# A minibinder against a hemerythrin domain-containing protein

The binder covers a mostly helical surface where leucines, valines and methionines lie among charged side chains. That surface belongs to a hemerythrin domain-containing protein from Pseudonocardia parietis, and the sequence shown may be a single domain of it. The binder has 64 residues and two helices.

Target sequence: MAQAPTGTAGDVVDELTRDHKEALETLAQVSRKSTTLLERRTLIDTVIGEVVRHSVAEEMYVYPVMRDRFDDGAEMVDHDADEHAQLERVMLELEKTDPGEGRFDELVGEMTEALRHHAEDEENEQFPRLRAHVDPDTLQKMREQVDRAKQIAPTRPHPDAPNSEVFHKLAGPGVGMIDRMRDRLSGRLGS

Starting binder: MTFEEKREIAKELGEEVKAEMFEEAKDELERLGDSEEAEFIRDSITFEAGLKRIFALRILEEMQ

Predicted complex (target, then binder):
């Protein structure tokens, strides 16, 4: 009998590549005729959360290495940041769009193409360069860091989380953030 | 306000939140030194600040 599979071994490149594949598969599922309107909303909100976590992890663990180790790292990071901004714009509009409208289908297509383009840039050029400039043990540590970071959920305790007051604050809602946004908007609008 | 301007405000708020969380944690981080628990706390703060940036951007888009 085959043994139950263990978790996938690999480095940060393998992990991030898997993220791309899984997100694109979920987006394809949103477009299937058998997918109900409620399922379309649930799936798109789920994949938006996954892409947000993926993108933040890239900004945190991948971009600094690219900026430091690639001769053109600053320009490459700026390009990737623009791709993240484009994805953010489409995803935020998708959050506000009724899954029964034609605009929803257009936005799913836009998100799919933006994500595919982003994945191709990374997988075909940037990730091979990362493996060329970073030793295997460091790439493995980066995967572990990304895994831990992506498992942080504001609504539930992390099993390995310290029981400090700071960590409980991290898990709670951002209560003062709306007031701070209003203050910033008032100052910028000349109040 | 343009999306790019809102995104910049969200970045500023995320950095402020990150600084506040590090200040709150500073005594704990000094106690833990270079331990794996300290590394986890620093990474958690940094990642949560990134998520808070996206949350801020979401709210700014709704307030338009």
């Amino acid at each position: 009998m085959a043994q139950a599979p263990t978790g996938t071994a690999g480095d940060v490149v393998d992990e991030l590549t898997r993220d791309h594949k899984e997100a694109l598969e979920t987006l394809a599922q949103v477009s299937r005729k058998s997918t109900t309107l409620l399922e379309r909303r649930t799936l798109i909100d789920t994949v938006i959360g996954e892409v947000v976590r993926h993108s933040v992890a890239e900004e945190m663990y991948v971009y600094p290495v690219m900026r430091d180790r690639f001769d053109d790292g600053a320009e490459m990071v700026d390009h990737d940041a623009d791709e993240h901004a484009q994805l953010e714009r489409v995803m935020l509009e998708l959050e506000k769009t009724d899954p029964g409208e034609g605009r929803f289908d257009e936005l799913v297509g836009e998100m799919t193409e933006a994500l595919r383009h982003h994945a191709e840039d990374e997988e075909n050029e940037q990730f091979p360069r990362l493996r060329a400039h970073v030793d295997p043990d460091t790439l493995q540590k980066m995967r572990e860091q990304v895994d831990r970071a992506k498992q942080i959920a504001p609504t539930r305790p992390h099993p390995d989380a310290p029981n400090s007051e700071v960590f409980h604050k991290l898990a709670g809602p951002g209560v003062g953030m709306i007031d701070r946004m209003r203050d910033r908007l008032s100052g910028r609008l000349g109040s | 306000m343009t999306f790019e301007e809102k995104r910049e405000i969200a970045k500023e708020l995320g950095e402020e939140v990150k600084a506040e969380m590090f200040e709150e944690a500073k005594d704990e981080l000094e106690r833990l030194g270079d331990s794996e628990e300290a590394e986890f706390i620093r990474d958690s703060i940094t990642f949560e600040a990134g998520l808070k940036r996206i949350f801020a951007l979401r709210i700014l888009e709704e307030m338009q």

All structures and binding effects here are inferred by computation, not observed. In each round, a script mutates the best binder so far, called the baseline.

## Round 1

What does A56R/L57F, in the binder's second helix, do?

Result: The pair is strongly disfavored by the calculation, so the baseline stays. Binder Ala56 rests against target Met181, and binder Leu57 against target Glu88 and Leu92. The variant has no reliable pose. Larger side chains may crowd these sites, but neither mutation is tested alone.

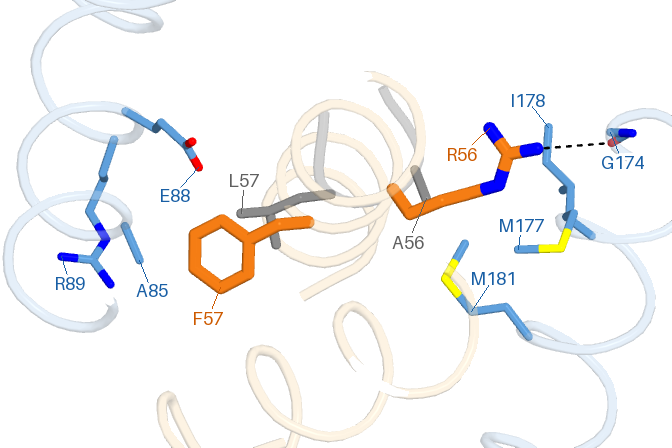
A56R/L57F with old side chains in gray, new ones in orange and target residues, including Glu88 and Met181, in blue. Dashes in these pictures mark polar contacts in a single prediction; the text counts only contacts that most of the models share.

## Round 2

How does L51M/I54Y, in the same helix, fare?

Result: The modelled interaction gets stronger, and this becomes the baseline. Binder Met51 lies against target Val52, Arg53 and Val56, which leucine only grazed. Binder Tyr54 keeps isoleucine's contacts with target Val52 and Glu88, reaches Leu92 and hydrogen-bonds to Glu95. A ring with a polar tip plausibly suits this mixed patch, though the two mutations cannot be separated here.

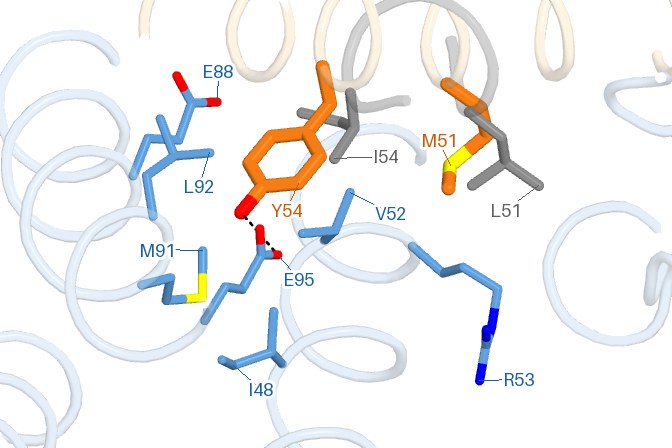
L51M/I54Y beside target Val52, Arg53, Glu88, Leu92 and Glu95.

## Round 3

What follows from M21Q/E37I/S44N, spread over both helices?

Result: The set is predicted to weaken binding greatly and is dropped. In the baseline, binder Met21, Glu37 and Ser44 touch target Leu170, Pro162 and Phe167, respectively. The variant cannot be placed with confidence. Polar glutamine may be a poor partner for leucine, but any of the three mutations could be responsible.

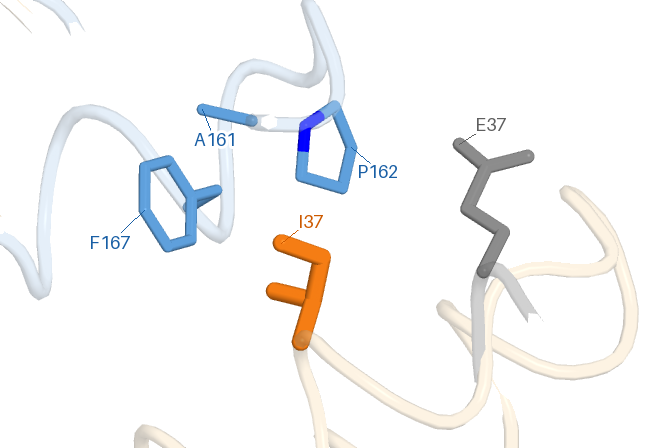
E37I, overlaid on the baseline pose, near target Ala161, Pro162 and Phe167.

## Round 4

What happens when M51V shortens a side chain in the second helix?

Result: This mutation is expected to help, and it joins the baseline. Binder Val51 only brushes target Arg53 and Val56, giving up methionine's closer packing, while binder Tyr54 gains a contact with target Ile48. The smaller residue may let the tyrosine settle further in. Methionine's extra contacts are evidently dispensable in the model.

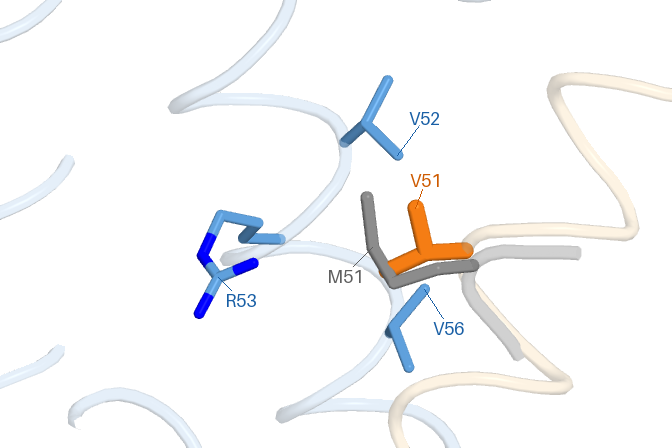
M51V next to target Val52, Arg53 and Val56.

## Round 5

Does the charge reversal E61R, late in the second helix, matter?

Result: Predicted binding is essentially unchanged, and the baseline stands. Binder Glu61 forms a salt bridge with target Lys96. Arginine pairs with target Glu95 instead, hydrogen-bonds to the backbone of Leu92 and lies along Lys96. With opposite charges side by side on the target, one salt bridge probably just replaces another.

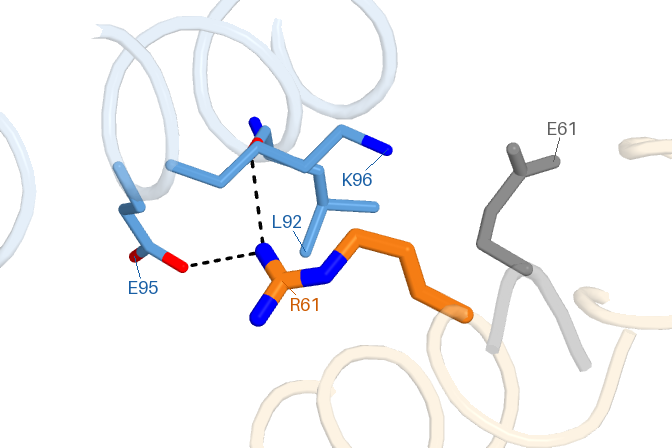
E61R with target Leu92, Glu95 and Lys96.

## Round 6

How does the calculation treat R7F/E28D/L60E?

Result: It strongly disfavors the trio, which is discarded. Binder Phe7 still touches target Ala85 but cannot make arginine's salt bridge with Glu88. The shorter binder Asp28 loses target Val166. Binder Glu60 abandons leucine's packing against target Leu185 and Leu189 and pairs with Lys96. That new salt bridge seems not to repay the losses, whose individual costs are unknown.

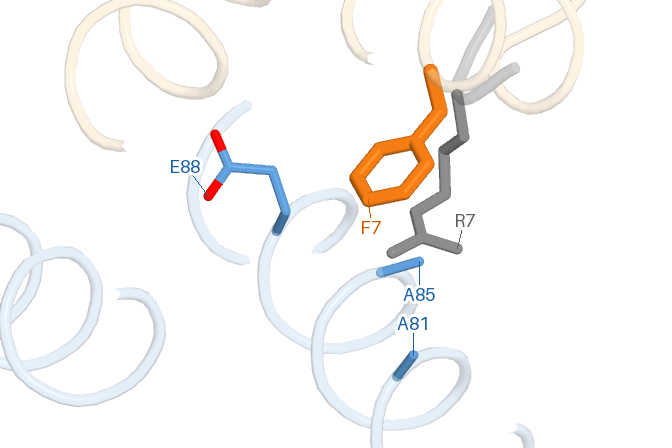
R7F beside target Ala81, Ala85 and Glu88.

## Round 7

What comes of replacing two phenylalanines through F40A/F47H?

Result: The modelled interaction stays about level, so neither mutation is kept. Binder Ala40 gives up the ring's contacts with target Ala161 and Pro162 and scarcely reaches Arg148. Binder His47 retains phenylalanine's neighbors, target Arg53, Val56, Ala57, Met60, Ala149 and Lys150, and adds a hydrogen bond to the Arg53 backbone. This suggests that position 40 can do without a ring and that 47 accepts a more polar one, although opposing effects could cancel.

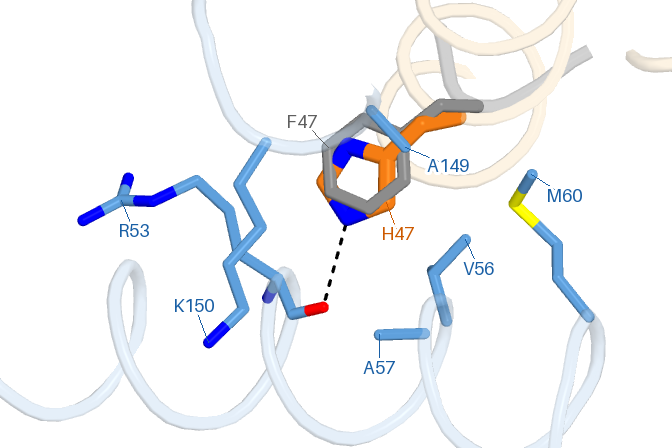
F47H among target Arg53, Val56, Ala57, Met60, Ala149 and Lys150.

## Round 8

Where does F47L/A56S/R58S, all in the second helix, lead?

Result: The combination is expected to hurt badly, and the baseline is retained. Binder Leu47 holds target Val56, Met60 and Ala149 but loses Arg53, Ala57 and Lys150. Binder Ser58 reduces a salt bridge with target Glu95 to a hydrogen bond and loses Leu92. Binder Ser56, like alanine, hardly meets the target. Leucine may underfill a site that suits a flat ring, though it is not the only suspect.

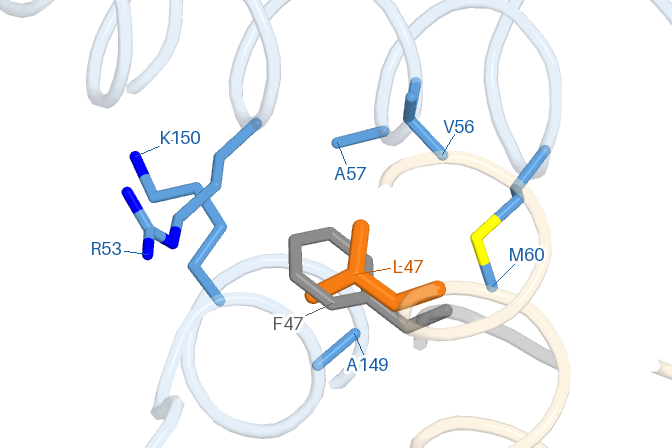
F47L with target Arg53, Val56, Ala57, Met60, Ala149 and Lys150.

## Round 9

What is the effect of R7Q/S44E/E61Q?

Result: The modelled interaction gets much weaker, and the set is rejected. Binder Gln7 hydrogen-bonds to target Glu88 and the Ala85 backbone, but arginine's salt bridge is gone. Binder Gln61 loses the salt bridge to target Lys96. Binder Glu44 keeps serine's neighbors, target Ile152 and Phe167, bringing a charge against nonpolar groups. Both the lost ion pairs and the awkwardly placed acid could contribute.

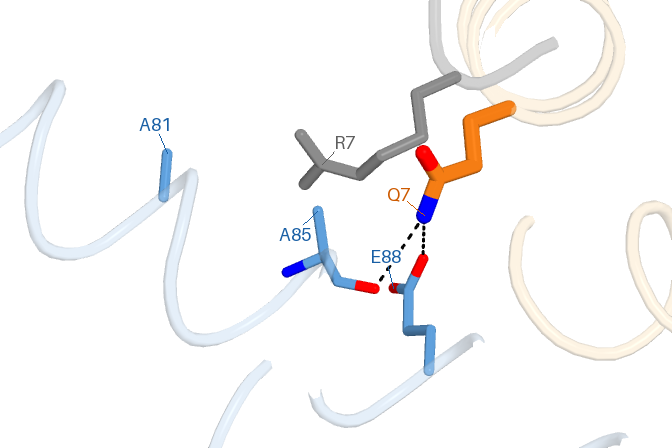
R7Q near target Ala81, Ala85 and Glu88.

## Round 10

What does E37V do by itself, early in the second helix?

Result: It is predicted to weaken binding sharply and is not adopted. Binder Glu37 touches target Pro162, whereas the valine variant has no dependable pose. One modest contact hardly explains this. Valine, like isoleucine in round 3, is nonpolar and branched next to the backbone, which may suit this part of the helix poorly.

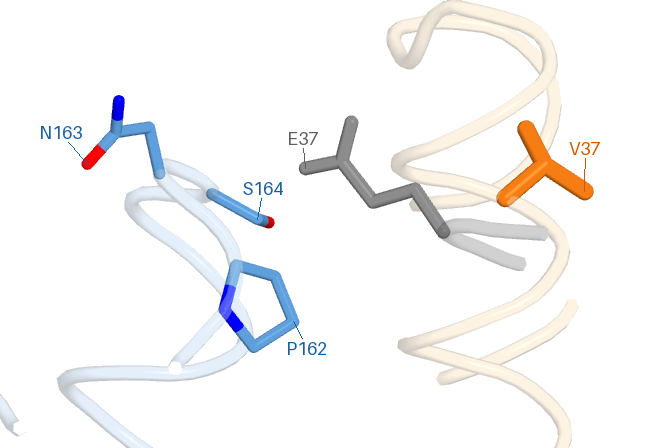
E37V, overlaid on the baseline pose, near target Pro162, Asn163 and Ser164.

## Round 11

How does E16Q/E48K/M63F compare with the baseline?

Result: The calculation has no real preference, so nothing carries forward. Binder Gln16 loses glutamate's salt bridges to target Arg184 and Arg188. Binder Lys48 lies against target Ile152 and Leu170, where glutamate only skimmed Ile152. In the binder's tail, Phe63 keeps target Leu185 and trades Arg182 and Ser186 for Leu189. Added nonpolar contact may offset the lost charge pairing.

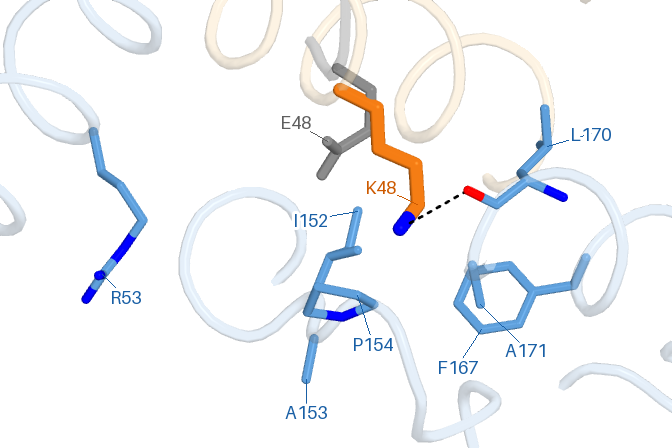
E48K with target Ile152, Pro154, Phe167 and Leu170.

## Round 12

What happens with T46I/R58E in the second helix?

Result: The pair is expected neither to help nor to hurt, and is left aside. Binder Ile46 touches target Met60, as threonine does. Binder Glu58 puts a negative charge beside target Glu95, arginine's former partner. The pose shifts, and contacts with target Pro162, Val166 and Leu170 disappear. The contacts do not explain why this costs so little, though isoleucine may suit the methionine well enough to compensate.

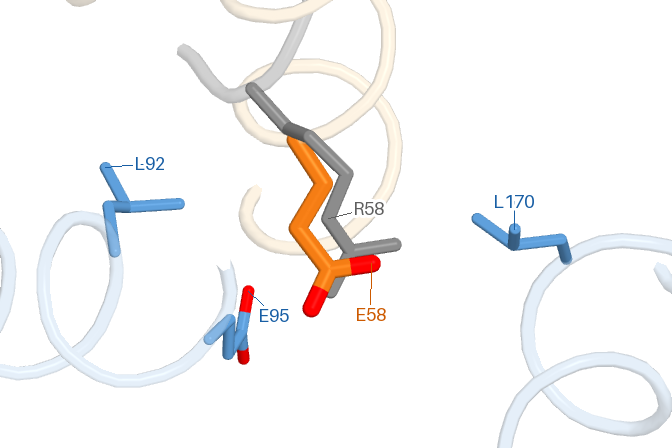
R58E with target Leu92, Glu95 and Leu170.

## Round 13

How does the single first-helix mutation E28I fare?

Result: It is disfavored by the calculation, and the baseline holds. Binder Glu28 lies against target Val166. Isoleucine meets target Asn163 instead, and binder Phe40 loses target Pro162. Glutamate's longer, flexible chain may reach the valine more easily, so a more hydrophobic residue need not pack better.

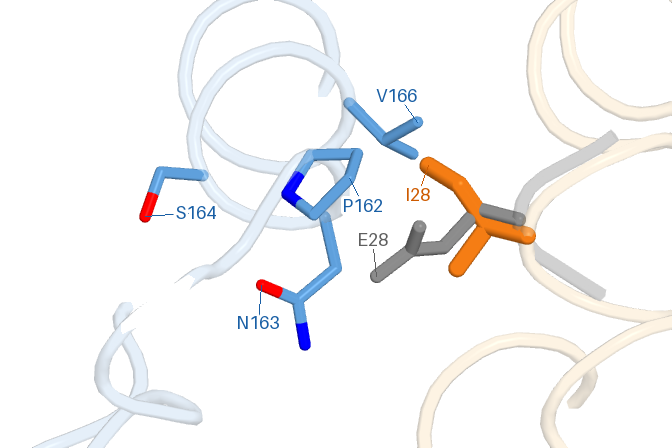
E28I near target Pro162, Asn163, Ser164 and Val166.

## Round 14

What does E37D/F40Q/E61R, along the second helix, bring?

Result: The set is predicted to strengthen binding and becomes the baseline. Binder Asp37 has no lasting target contact, so glutamate's touch on target Pro162 appears unnecessary. Binder Gln40 moves from phenylalanine's partners, target Arg148, Ala161 and Pro162, to Ile152, while binder Phe47 gains target Ala153. Binder Arg61 again pairs with target Glu95. Since E61R alone makes little difference, the gain probably involves position 37 or 40, perhaps by letting the helix seat differently.

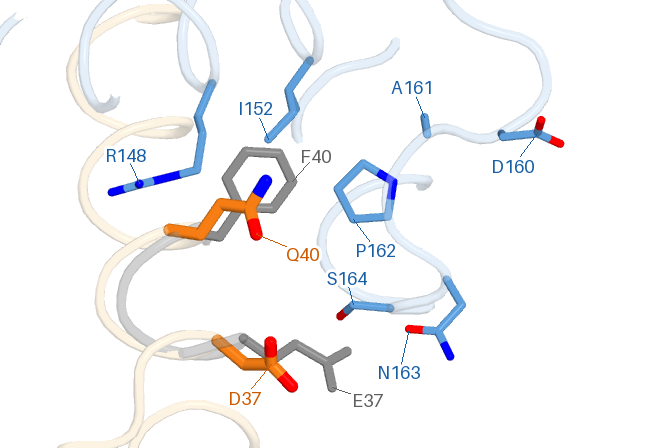
E37D/F40Q with target Arg148, Ile152, Ala161 and Pro162.

## Round 15

What is the outcome of L13P in the first helix?

Result: The calculation heavily disfavors it, and leucine stays. Binder Leu13 nestles against target Met181, Arg184 and Leu185, while the proline variant yields no trustworthy pose. Proline lacks both leucine's reach and the backbone hydrogen a helix needs, so it probably disturbs packing and fold together.

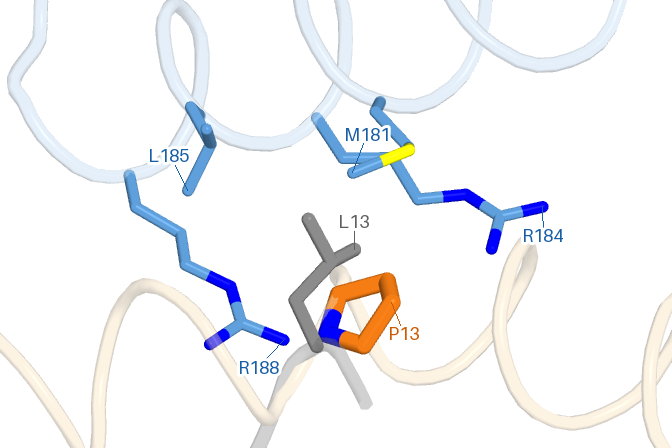
L13P, overlaid on the baseline pose, by target Met181, Arg184, Leu185 and Arg188.

## Round 16

How does V17E/R58E, with one mutation in each helix, perform?

Result: A large loss of binding is predicted, so both are dropped. In the baseline, binder Val17 sits against target Met177 and Met181, and binder Arg58 pairs with target Glu95. No convincing pose emerges for the variant. R58E is tolerated in round 12, which points toward the new charge beside the methionines, although the background differs.

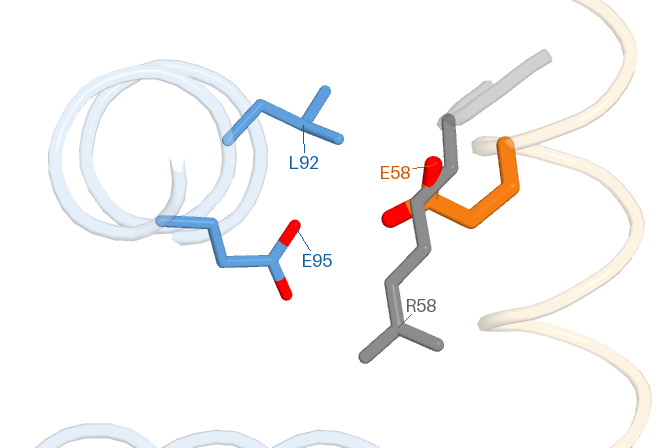
R58E, overlaid on the baseline pose, near target Leu92 and Glu95.

## Round 17

Does F55H, in the second helix, change anything?

Result: The modelled interaction is much the same, and phenylalanine remains. Binder Phe55 only glances off target Met181, and histidine makes no consistent target contact. This position seems to contribute little to the present interface.

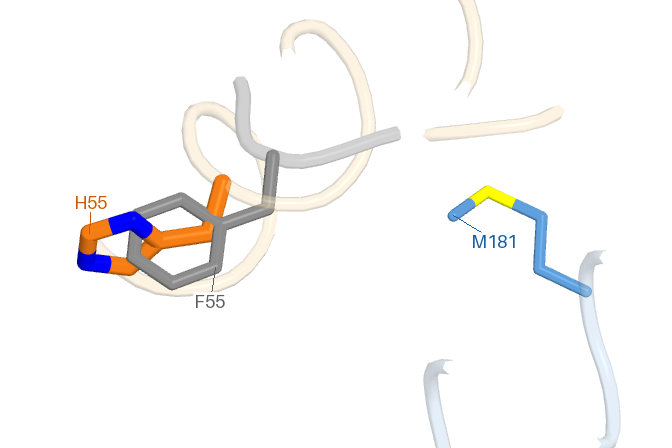
F55H beside target Met181.

## Round 18

What does S44G/F47Y/M63N do?

Result: The set is expected to hurt and is not kept. Binder Tyr47 adds hydrogen bonds to target Arg53 but loses Ala57. Binder Gly44 retains little of serine's contact with target Ile152 and may loosen the helix. Binder Asn63 keeps target Leu185 but loses Ser186 and Leu189. Contacts with target Val166 and Leu170 also go. The lost packing may outweigh the new polar bonds, but no mutation is isolated.

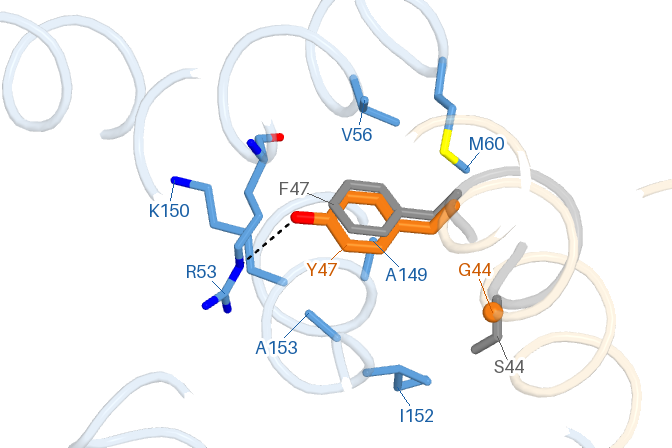
S44G/F47Y with target Arg53, Val56, Met60, Ala149 and Ile152.

## The final design

The best design is the round 14 baseline, which differs from the start by E37D/F40Q/L51V/I54Y/E61R. It is strongly favored over the starting binder, and its interface is predicted with confidence.

Final binder: MTFEEKREIAKELGEEVKAEMFEEAKDELERLGDSEDAEQIRDSITFEAGVKRYFALRILREMQ

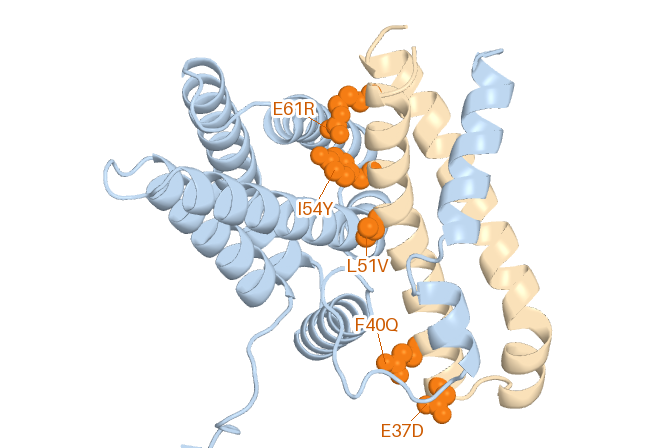
The whole final complex, with the target pale blue, the binder pale orange and side chains that differ from the start as orange spheres.

## What this target wants from a binder

The predictions favor rings at two binder positions. Phe47 fills the site around target Val56, Met60 and Ala149, where histidine also appears acceptable. Tyr54 spans target Ile48, Val52, Met91 and Leu92 and hydrogen-bonds to Glu95. Nearby, binder position 51 does better with valine than with methionine.

Nonpolar binder residues at 13, 17, 21, 59, 60 and 63 cover the target strip of Met177, Met181, Leu185 and Leu189. Binder Phe3 and Leu57 cover target Leu92.

Charges complement this packing. Binder Arg7 and Arg53 pair with target Glu88, and binder Glu12, Glu16 and Glu20 face target Arg180, Arg184 and Arg188. Binder Arg58 and Arg61 meet target Glu95, though neither looks essential. The preferred design also has an acid at binder position 37 and glutamine at 40, while 55 appears tolerant.

Single mutations argue against proline at binder position 13, isoleucine at 28 and valine at 37. Less certainly, because the evidence comes from combinations, the predictions discourage acids at 17, 44 and 60, bulkier residues at 56 and 57, leucine at 47 and removal of the arginine at 7.